Engineer: The target is a DUF411 domain-containing protein from Pseudomonadota, possibly just one domain of it. The site lies mainly on two strands, the turn between them and a neighboring loop.

The target sequence is: MALRLAHYFVVGGLLSFTGFVSFAHAEPVTAAPQMTMYKDPYCGCCEGWAEHMKAAGFNVTVKVEEAMDTVKAKYGVGANLASCHTAVVDGYVIEGHVPAGAVKRLLAERPQATGLTAPGMPMGSPGMEMPGSKADTYDVLLFKGQMTKPFARYEGTQAL

The starting design, an 87-residue minibinder, is: QSSQNAFEEMAYRLQRLAREYLEGKRSAEELAEAFADVFREYDAREPMSFNDPKEKLSITVDVKDDRLYIEIRHGNRVFREVFPANQ

In silico complex, binder last:
Amino acid sequence: MALRLAHYFVVGGLLSFTGFVSFAHAEPVTAAPQMTMYKDPYCGCCEGWAEHMKAAGFNVTVKVEEAMDTVKAKYGVGANLASCHTAVVDGYVIEGHVPAGAVKRLLAERPQATGLTAPGMPMGSPGMEMPGSKADTYDVLLFKGQMTKPFARYEGTQAL
Amino acid sequence: QSSQNAFEEMAYRLQRLAREYLEGKRSAEELAEAFADVFREYDAREPMSFNDPKEKLSITVDVKDDRLYIEIRHGNRVFREVFPANQ
């Protein structure tokens, strides 16, 4: 790989150690899961959700989109399943304020589906935490097209 | 054992059945029976829903006590029927 090493001896022969140290670091490194989040320019709660996902170990790239309806159509998110942002991770669509625990379970189980949605903006869900407000109880749904089934249930950020 | 694959395969078939209903090729009764047939074929024991708000159509299937409870709401009309979950 990348010869890293290109062998420029930039610092001296000791830097050629990469060839031998690689055995200690040759195990497959599981990189942080790469997630892209598409959001409307004016969505503040979407940024809160992105921070929740980053804190959970995802590497999140935020893309601001003027035409969120086009993004949702591209990724197969129907109007009844829609929320304020659409994210993609490892081939799955994550629609709305889905807690990171549900996303991690999805990636561990890898069901054949488009992804997960938490429709709307449930109060207290990740990015929707409001001090002094009661948290909603809501479903996280597995979806393909217009078909759904329950995947997980939450109150705020607490799995039930 | 292959329940992970079943959802996507069922979703494809069930959505096609819902479109046939919207095209007038099936009655609500025939749609409910066809949904039940798909559930039985896959031995599906988890609830599923279909929603098309543009067409004002929603279909729910609940599974309880070896029975399939199917509700079809289309506009102001509601059709409900119960089928055995076993073939």
């Amino acid at each position: 790989m990348a010869l890293r090493l290109a062998h420029y001896f930039v610092v001296g022969g000791l830097l050629s150690f990469t060839g031998f140290v690689s055995f200690a670091h040759a195990e497959p490194v599981t990189a942080a899961p790469q997630m892209t989040m598409y959001k409307d320019p004016y969505c503040g709660c979407c940024e809160g959700w992105a921070e929740h996902m980053k804190a959970a170990g995802f590497n999140v790239t935020v893309k601001v989109e003027e035409a969120m309806d086009t993004v949702k159509a591209k990724y197969g998110v129907g109007a009844n399943l829609a929320s304020c942002h659409t994210a993609v991770v490892d081939g799955y669509v994550i629609e709305g304020h889905v807690p990171a625990g549900a996303v991690k379970r999805l990636l561990a189980e890898r069901p054949q589906a488009t992804g997960l949605t938490a429709p709307g903006m449930p109060m207290g869900s990740p990015g929707m935490e409001m001090p002094g407000s009661k948290a909603d109880t809501y479903d996280v749904l597995l979806f393909k097209g217009q078909m759904t089934k329950p995947f997980a249930r939450y109150e705020g950020t607490q799995a039930l | 054992q292959s329940s992970q694959n079943a959802f996507e395969e069922m979703a494809y078939r069930l959505q096609r059945l819902a479109r046939e209903y919207l095209e007038g090729k099936r009655s609500a009764e025939e749609l409910a029976e066809a949904f039940a047939d798909v559930f039985r074929e896959y031995d599906a024991r988890e609830p599923m829903s279909f929603n098309d708000p543009k067409e004002k159509l929603s279909i729910t299937v609940d599974v309880k006590d070896d029975r399939l409870y199917i509700e079809i709401r289309h506009g102001n009309r509601v059709f409900r029927e119960v089928f055995p979950a076993n073939q």

How do they meet?

Analyst: The complexes are computer models, and the outcomes are predictions drawn from them, not measurements. The binder's first helix lies against target Gln112 and the stretch from Leu142 to Lys149. Its first strand makes backbone hydrogen bonds with target Gln146 and Thr148. Each variant is built on the running best, initially the starting design, and compared with it.

Engineer: Binder Glu8 rests against target Gln112 and forms a salt bridge with Lys144. Would changing glutamate 8 to isoleucine give a stronger or a weaker candidate?

Analyst: Much weaker, the prediction says. Ile8 touches target Gln112, Ala113 and Lys144 without the salt bridge. Binder Asn5 gains a hydrogen bond to Gln112, and binder Tyr12 meets Lys144. Even so, a branched hydrocarbon probably suits these polar surroundings poorly.

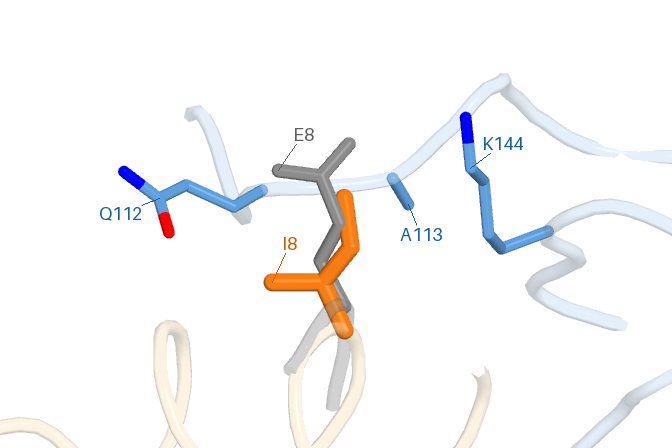
Glutamate 8 to isoleucine, with the old side chain gray, the new one orange, and target Gln112, Ala113 and Lys144 blue. Each close-up shows one of several predicted models, with close polar atoms joined by dashes; some don't hold up in repeat predictions, and the text doesn't count them.

Engineer: At that same salt bridge, is glutamate 8 to glutamine affinity-enhancing, affinity-reducing or neutral?

Analyst: Neutral, as modelled, so Glu8 stays. Glutamine keeps contact with target Gln112 and Lys144, and binder Asn5 again bonds to Gln112. The charge appears dispensable when a similar polar group takes its place.

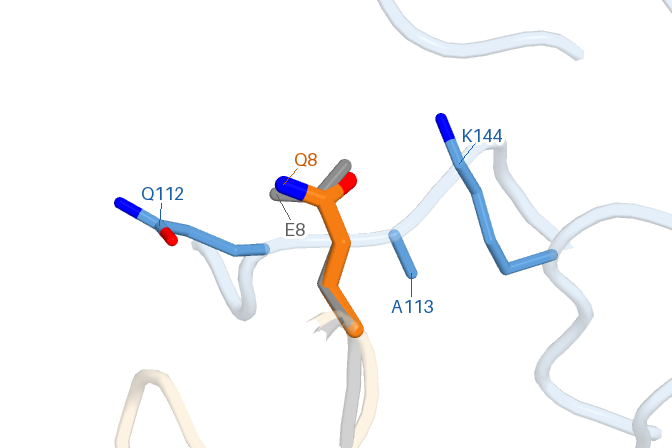
Glutamate 8 to glutamine, beside target Gln112, Ala113 and Lys144.

Engineer: Binder Gln15 touches target Gly145 and Met147 and hydrogen-bonds to the Gln146 backbone. With glutamine 15 to tyrosine, would binding suffer?

Analyst: Yes, it is predicted to. Tyr15 only grazes target Gln146 and loses the old contacts, though binder Asn5 gains its bond to target Gln112. The rigid ring probably cannot reach into the turn as the flexible amide does.

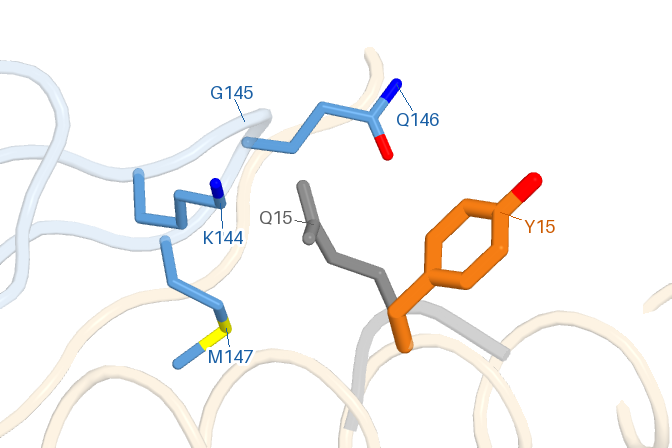
Glutamine 15 to tyrosine, with target Lys144, Gly145, Gln146 and Met147.

Engineer: In the binder's strand, Phe50 lies against target Gln146 and Met147. Does phenylalanine 50 to asparagine help, hurt or do neither?

Analyst: It hurts badly in the prediction. The variant has no reliable placement on the target, so its contacts are unknown. A small polar group plausibly cannot replace the ring's hydrophobic surface against Met147.

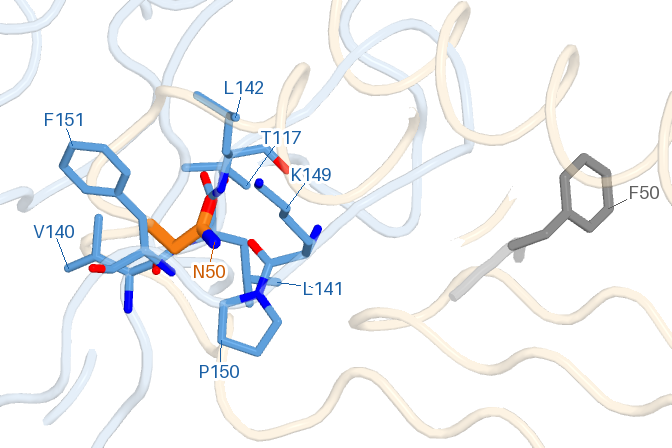
Phenylalanine 50 to asparagine, overlaid on the earlier design's pose, with target residues including Leu142, Lys149 and Pro150.

Engineer: Return to binder Gln15 and its hold on the target's turn. Choose a label for glutamine 15 to asparagine: beneficial, detrimental or neutral.

Analyst: Detrimental, as computed. Asn15 bonds to the backbone of target Lys144 and Gln146 but no longer rests on Gly145 or Met147. Binder Gln4 loses its bond to target Gln112, and binder Asp52 lets go of Gln146. The shorter amide may reach the turn only by shifting the binder.

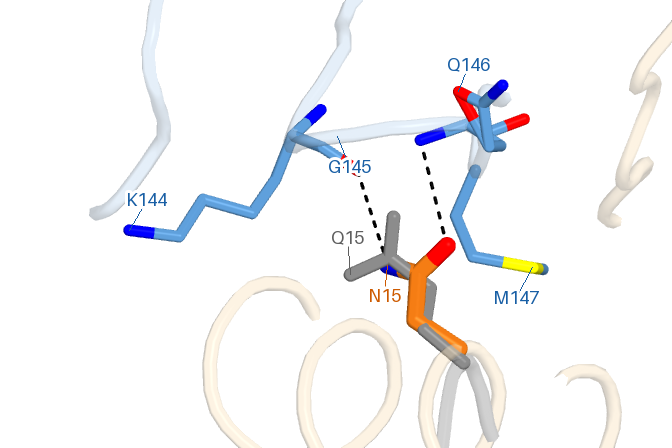
Glutamine 15 to asparagine, with target Lys144, Gly145, Gln146 and Met147.

Engineer: Would glutamate 8 to methionine, replacing the salt-bridge partner of target Lys144, make a stronger or a weaker candidate?

Analyst: Weaker, by prediction. Met8 touches target Gln112, Ala113 and Lys144, as isoleucine does. A sizable nonpolar group again seems unwelcome, though methionine's flexibility may soften the cost.

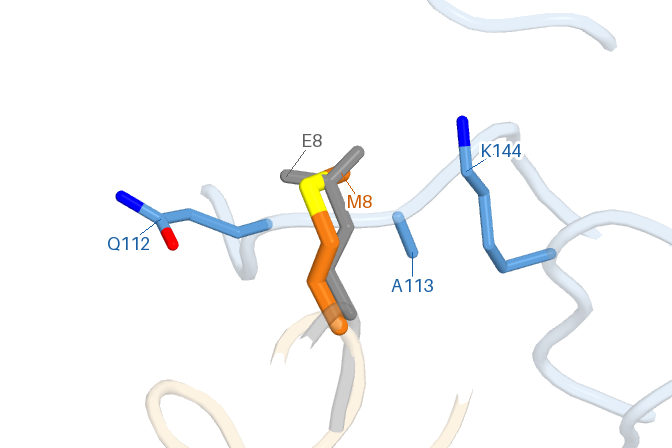
Glutamate 8 to methionine, beside target Gln112, Ala113 and Lys144.

Engineer: On the binder's helix, Leu14 leans on target Met147. How would you classify the effect of leucine 14 to tyrosine on affinity?

Analyst: It is predicted to be affinity-reducing. Tyr14 still meets Met147, and binder Met48 gains contact with target Lys149, but binder Gln15 loses both Met147 and its bond to target Gln146. The larger ring probably dislodges its neighbor.

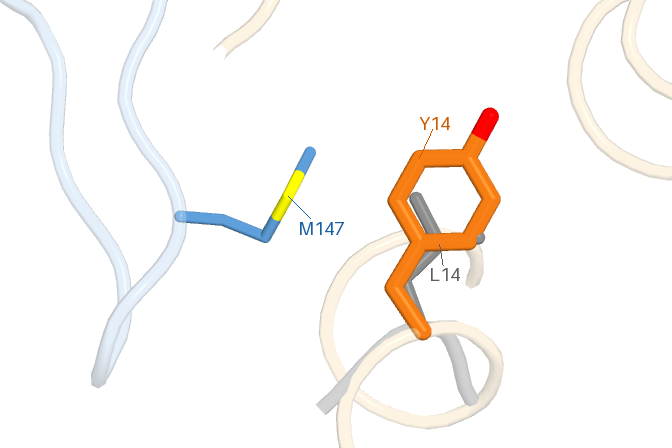
Leucine 14 to tyrosine, next to target Met147.

Engineer: Early in the helix, binder Gln4 shares a backbone hydrogen bond with target Gln112. Would binding suffer with glutamine 4 to leucine?

Analyst: No, it is expected to hold steady, and Gln4 stays. Leu4 lacks that bond and merely brushes target Glu109, Pro111 and Gln112, suggesting that this edge of the interface contributes little.

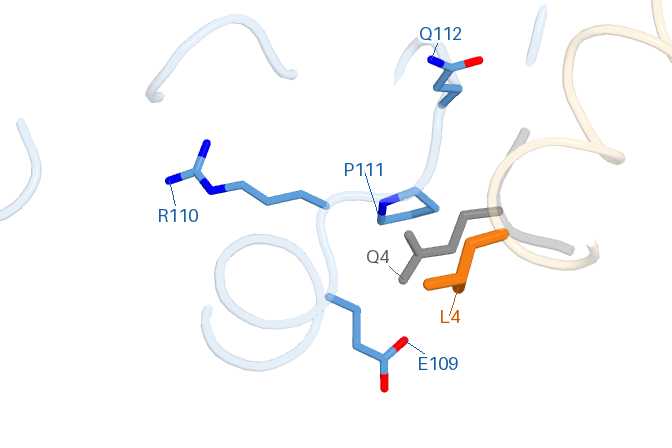
Glutamine 4 to leucine, near target Glu109, Arg110, Pro111 and Gln112.

Engineer: Asp52, in the binder's strand, touches and hydrogen-bonds to target Gln146. Rate aspartate 52 to tyrosine: helps, hurts or neutral?

Analyst: It hurts predicted binding severely. No dependable bound arrangement emerges. Losing a compact hydrogen-bonding partner for Gln146 could be responsible, as could the ring's bulk.

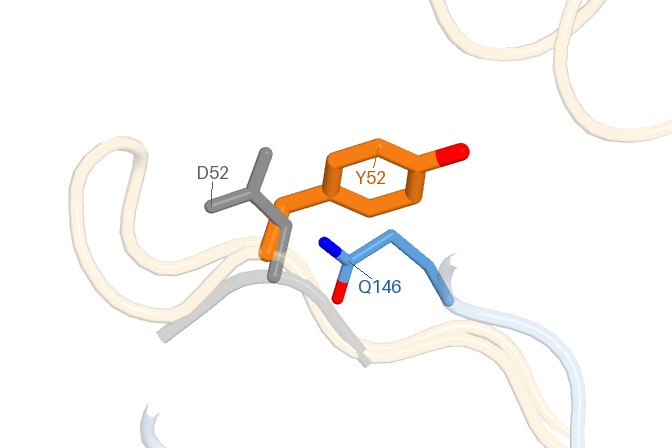
Aspartate 52 to tyrosine, with target Gln146.

Engineer: Changing glutamate 8 to glycine removes the side chain lying against target Gln112 and Lys144. Beneficial, detrimental or neutral?

Analyst: Beneficial, according to the prediction, and this becomes the running best. Gly8 makes a backbone-to-backbone hydrogen bond with target Gln112, while binder Asn5 loses contact with that residue. Glycine usually costs a helix stability, but here it probably lets the backbones approach closely enough to outweigh that and the lost salt bridge.

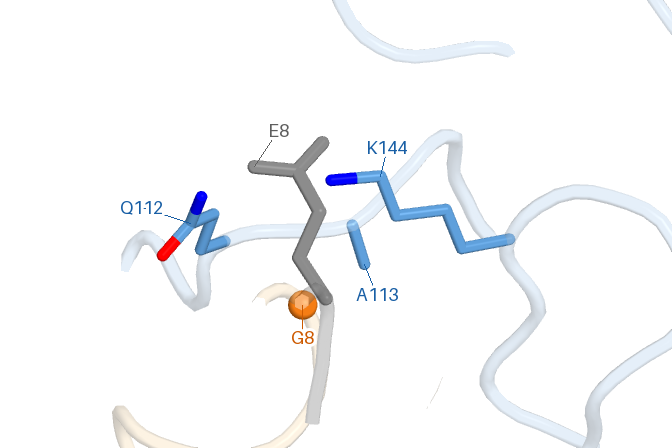
Glutamate 8 to glycine, beside target Gln112, Ala113 and Lys144.

Engineer: Binder Asp43 sits in a loop with no lasting target contact. With Gly8 in place, is the aspartate 43 to asparagine variant stronger or weaker?

Analyst: Neither; it is modelled as about equivalent, so Asp43 stays. Asn43 also makes no persistent contact, which likely explains why removing the charge matters little.

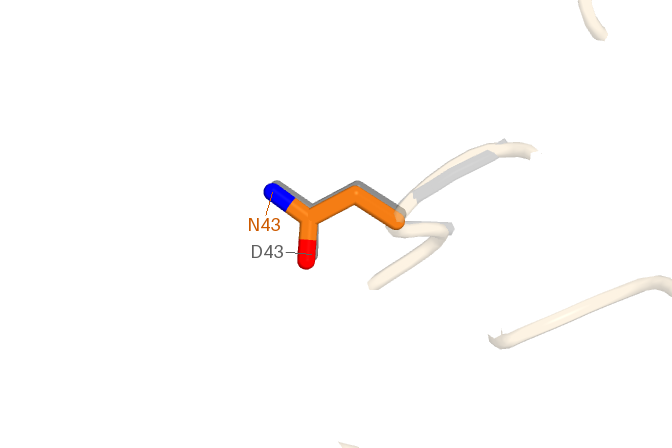
Aspartate 43 to asparagine, with no target residue close enough to draw.

Engineer: Binder Ser49 pairs its backbone with that of target Thr148. Does serine 49 to asparagine enhance affinity, reduce it or leave it alone?

Analyst: It sharply reduces predicted affinity, and the binder's position becomes uncertain. Asparagine is generally a poor strand former, so it may disturb the backbone shape needed for pairing.

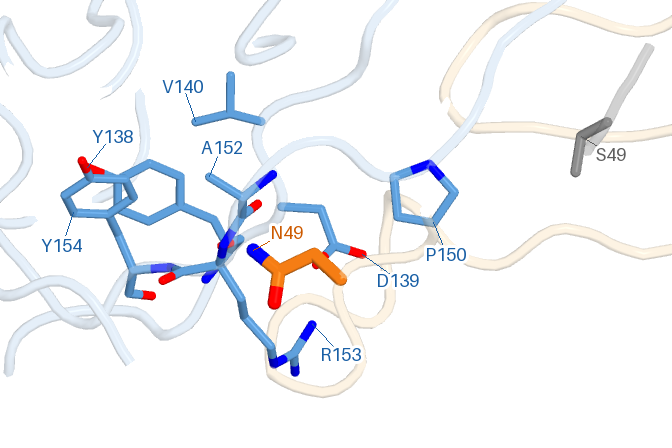
Serine 49 to asparagine, overlaid on the earlier design's pose, with target residues including Val140, Pro150 and Ala152.

Engineer: Binder Gly8 has its backbone bond to target Gln112. Would binding suffer on changing glycine 8 to tyrosine?

Analyst: Yes, it is predicted to suffer greatly. Tyr8 lies against target Gln112 and Lys144, but the backbone bond disappears. The ring probably props the helix away from the target's loop.

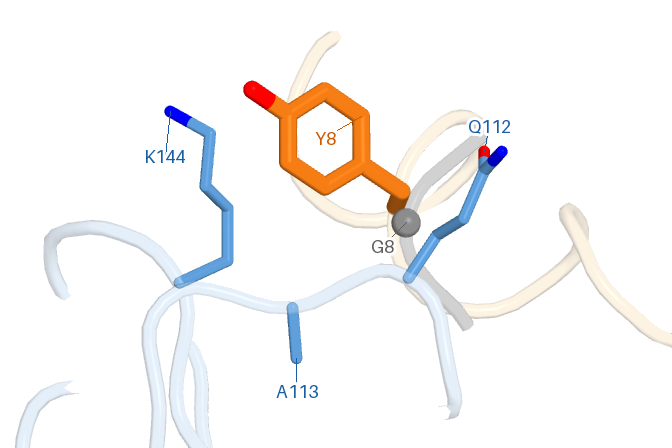
Glycine 8 to tyrosine, beside target Gln112, Ala113 and Lys144.

Engineer: One helical turn along, binder Ala11 nestles against target Lys144 and Met147. Does alanine 11 to tryptophan help, hurt or make no difference?

Analyst: It hurts a great deal, as computed. Trp11 spreads across target Leu142 to Lys144 and Met147 to Lys149, a surface that binder Phe7 already covers. Phe7 loses target Ala113, Phe143 and Lys144. The rings apparently compete for space, so the added contacts come at the expense of a better fit.

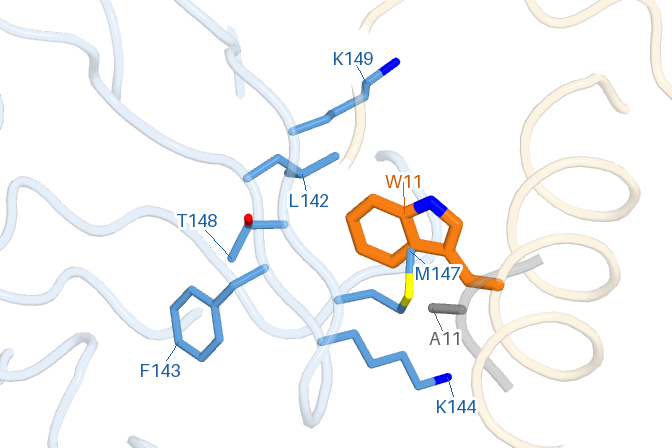
Alanine 11 to tryptophan, with target Leu142, Phe143, Lys144, Met147, Thr148 and Lys149.

Engineer: Which label fits phenylalanine 50 to leucine, replacing the ring against target Gln146 and Met147: beneficial, detrimental or neutral?

Analyst: Strongly detrimental in the prediction, with no trustworthy placement on the target. Since leucine and asparagine both fare badly, hydrophobicity alone seems insufficient. The ring's size and flat shape may matter.

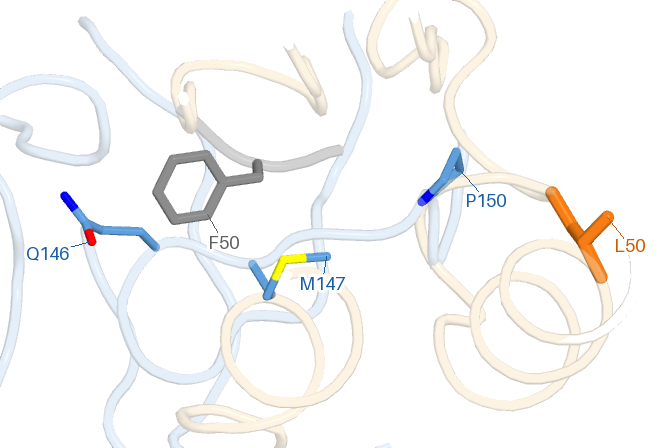
Phenylalanine 50 to leucine, overlaid on the earlier design's pose, with target Gln146, Met147 and Pro150.

Engineer: Where binder Ser49 pairs with target Thr148, would serine 49 to threonine give a stronger or a weaker candidate?

Analyst: Stronger, the prediction suggests, and it becomes the running best. Thr49 keeps the same backbone bond, so the contacts do not explain the gain. Threonine favors strands more than serine or asparagine does, and may steady the pairing.

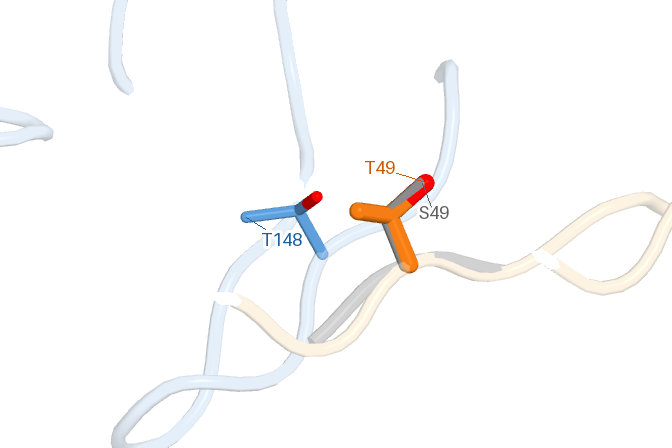
Serine 49 to threonine, next to target Thr148.

Engineer: Which design is best overall?

Analyst: The one carrying glutamate 8 to glycine and serine 49 to threonine. It is predicted to be far better than the start, with a confidently modelled interface.

Its sequence is: QSSQNAFGEMAYRLQRLAREYLEGKRSAEELAEAFADVFREYDAREPMTFNDPKEKLSITVDVKDDRLYIEIRHGNRVFREVFPANQ

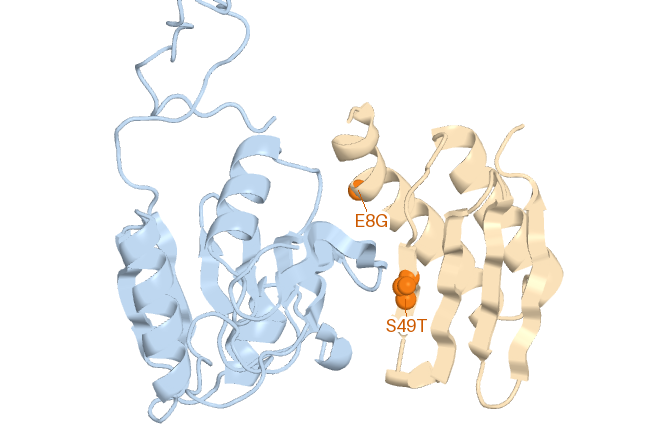
The whole final complex, with the target pale blue, the binder pale orange and the side chains that differ from the start as orange spheres.

Engineer: What does this target want from a binder?

Analyst: The predictions favor a helix and a strand that together enclose target Met147, using binder Phe7, Ala11, Leu14, Gln15, Met48 and Phe50. On the binder's helix, they favor glycine at 8 for a close approach to target Gln112, a small residue at 11, leucine over tyrosine at 14, and glutamine's long amide at 15. On its strand, they favor threonine at 49, the phenylalanine ring at 50 and a compact hydrogen-bonding aspartate at 52, with the backbones of 49 and 51 paired to target Thr148 and Gln146. The broad footprint of binder Phe7 and the salt bridge from binder Glu46 to target Lys149 persist, though no variant changes either binder residue.

Binder positions 4 and 43 tolerate the changes tried. The predictions argue against bulky hydrophobic groups at 8, large rings at 11, 14, 15 or 52, asparagine at 15 or 49, and giving up the ring at 50.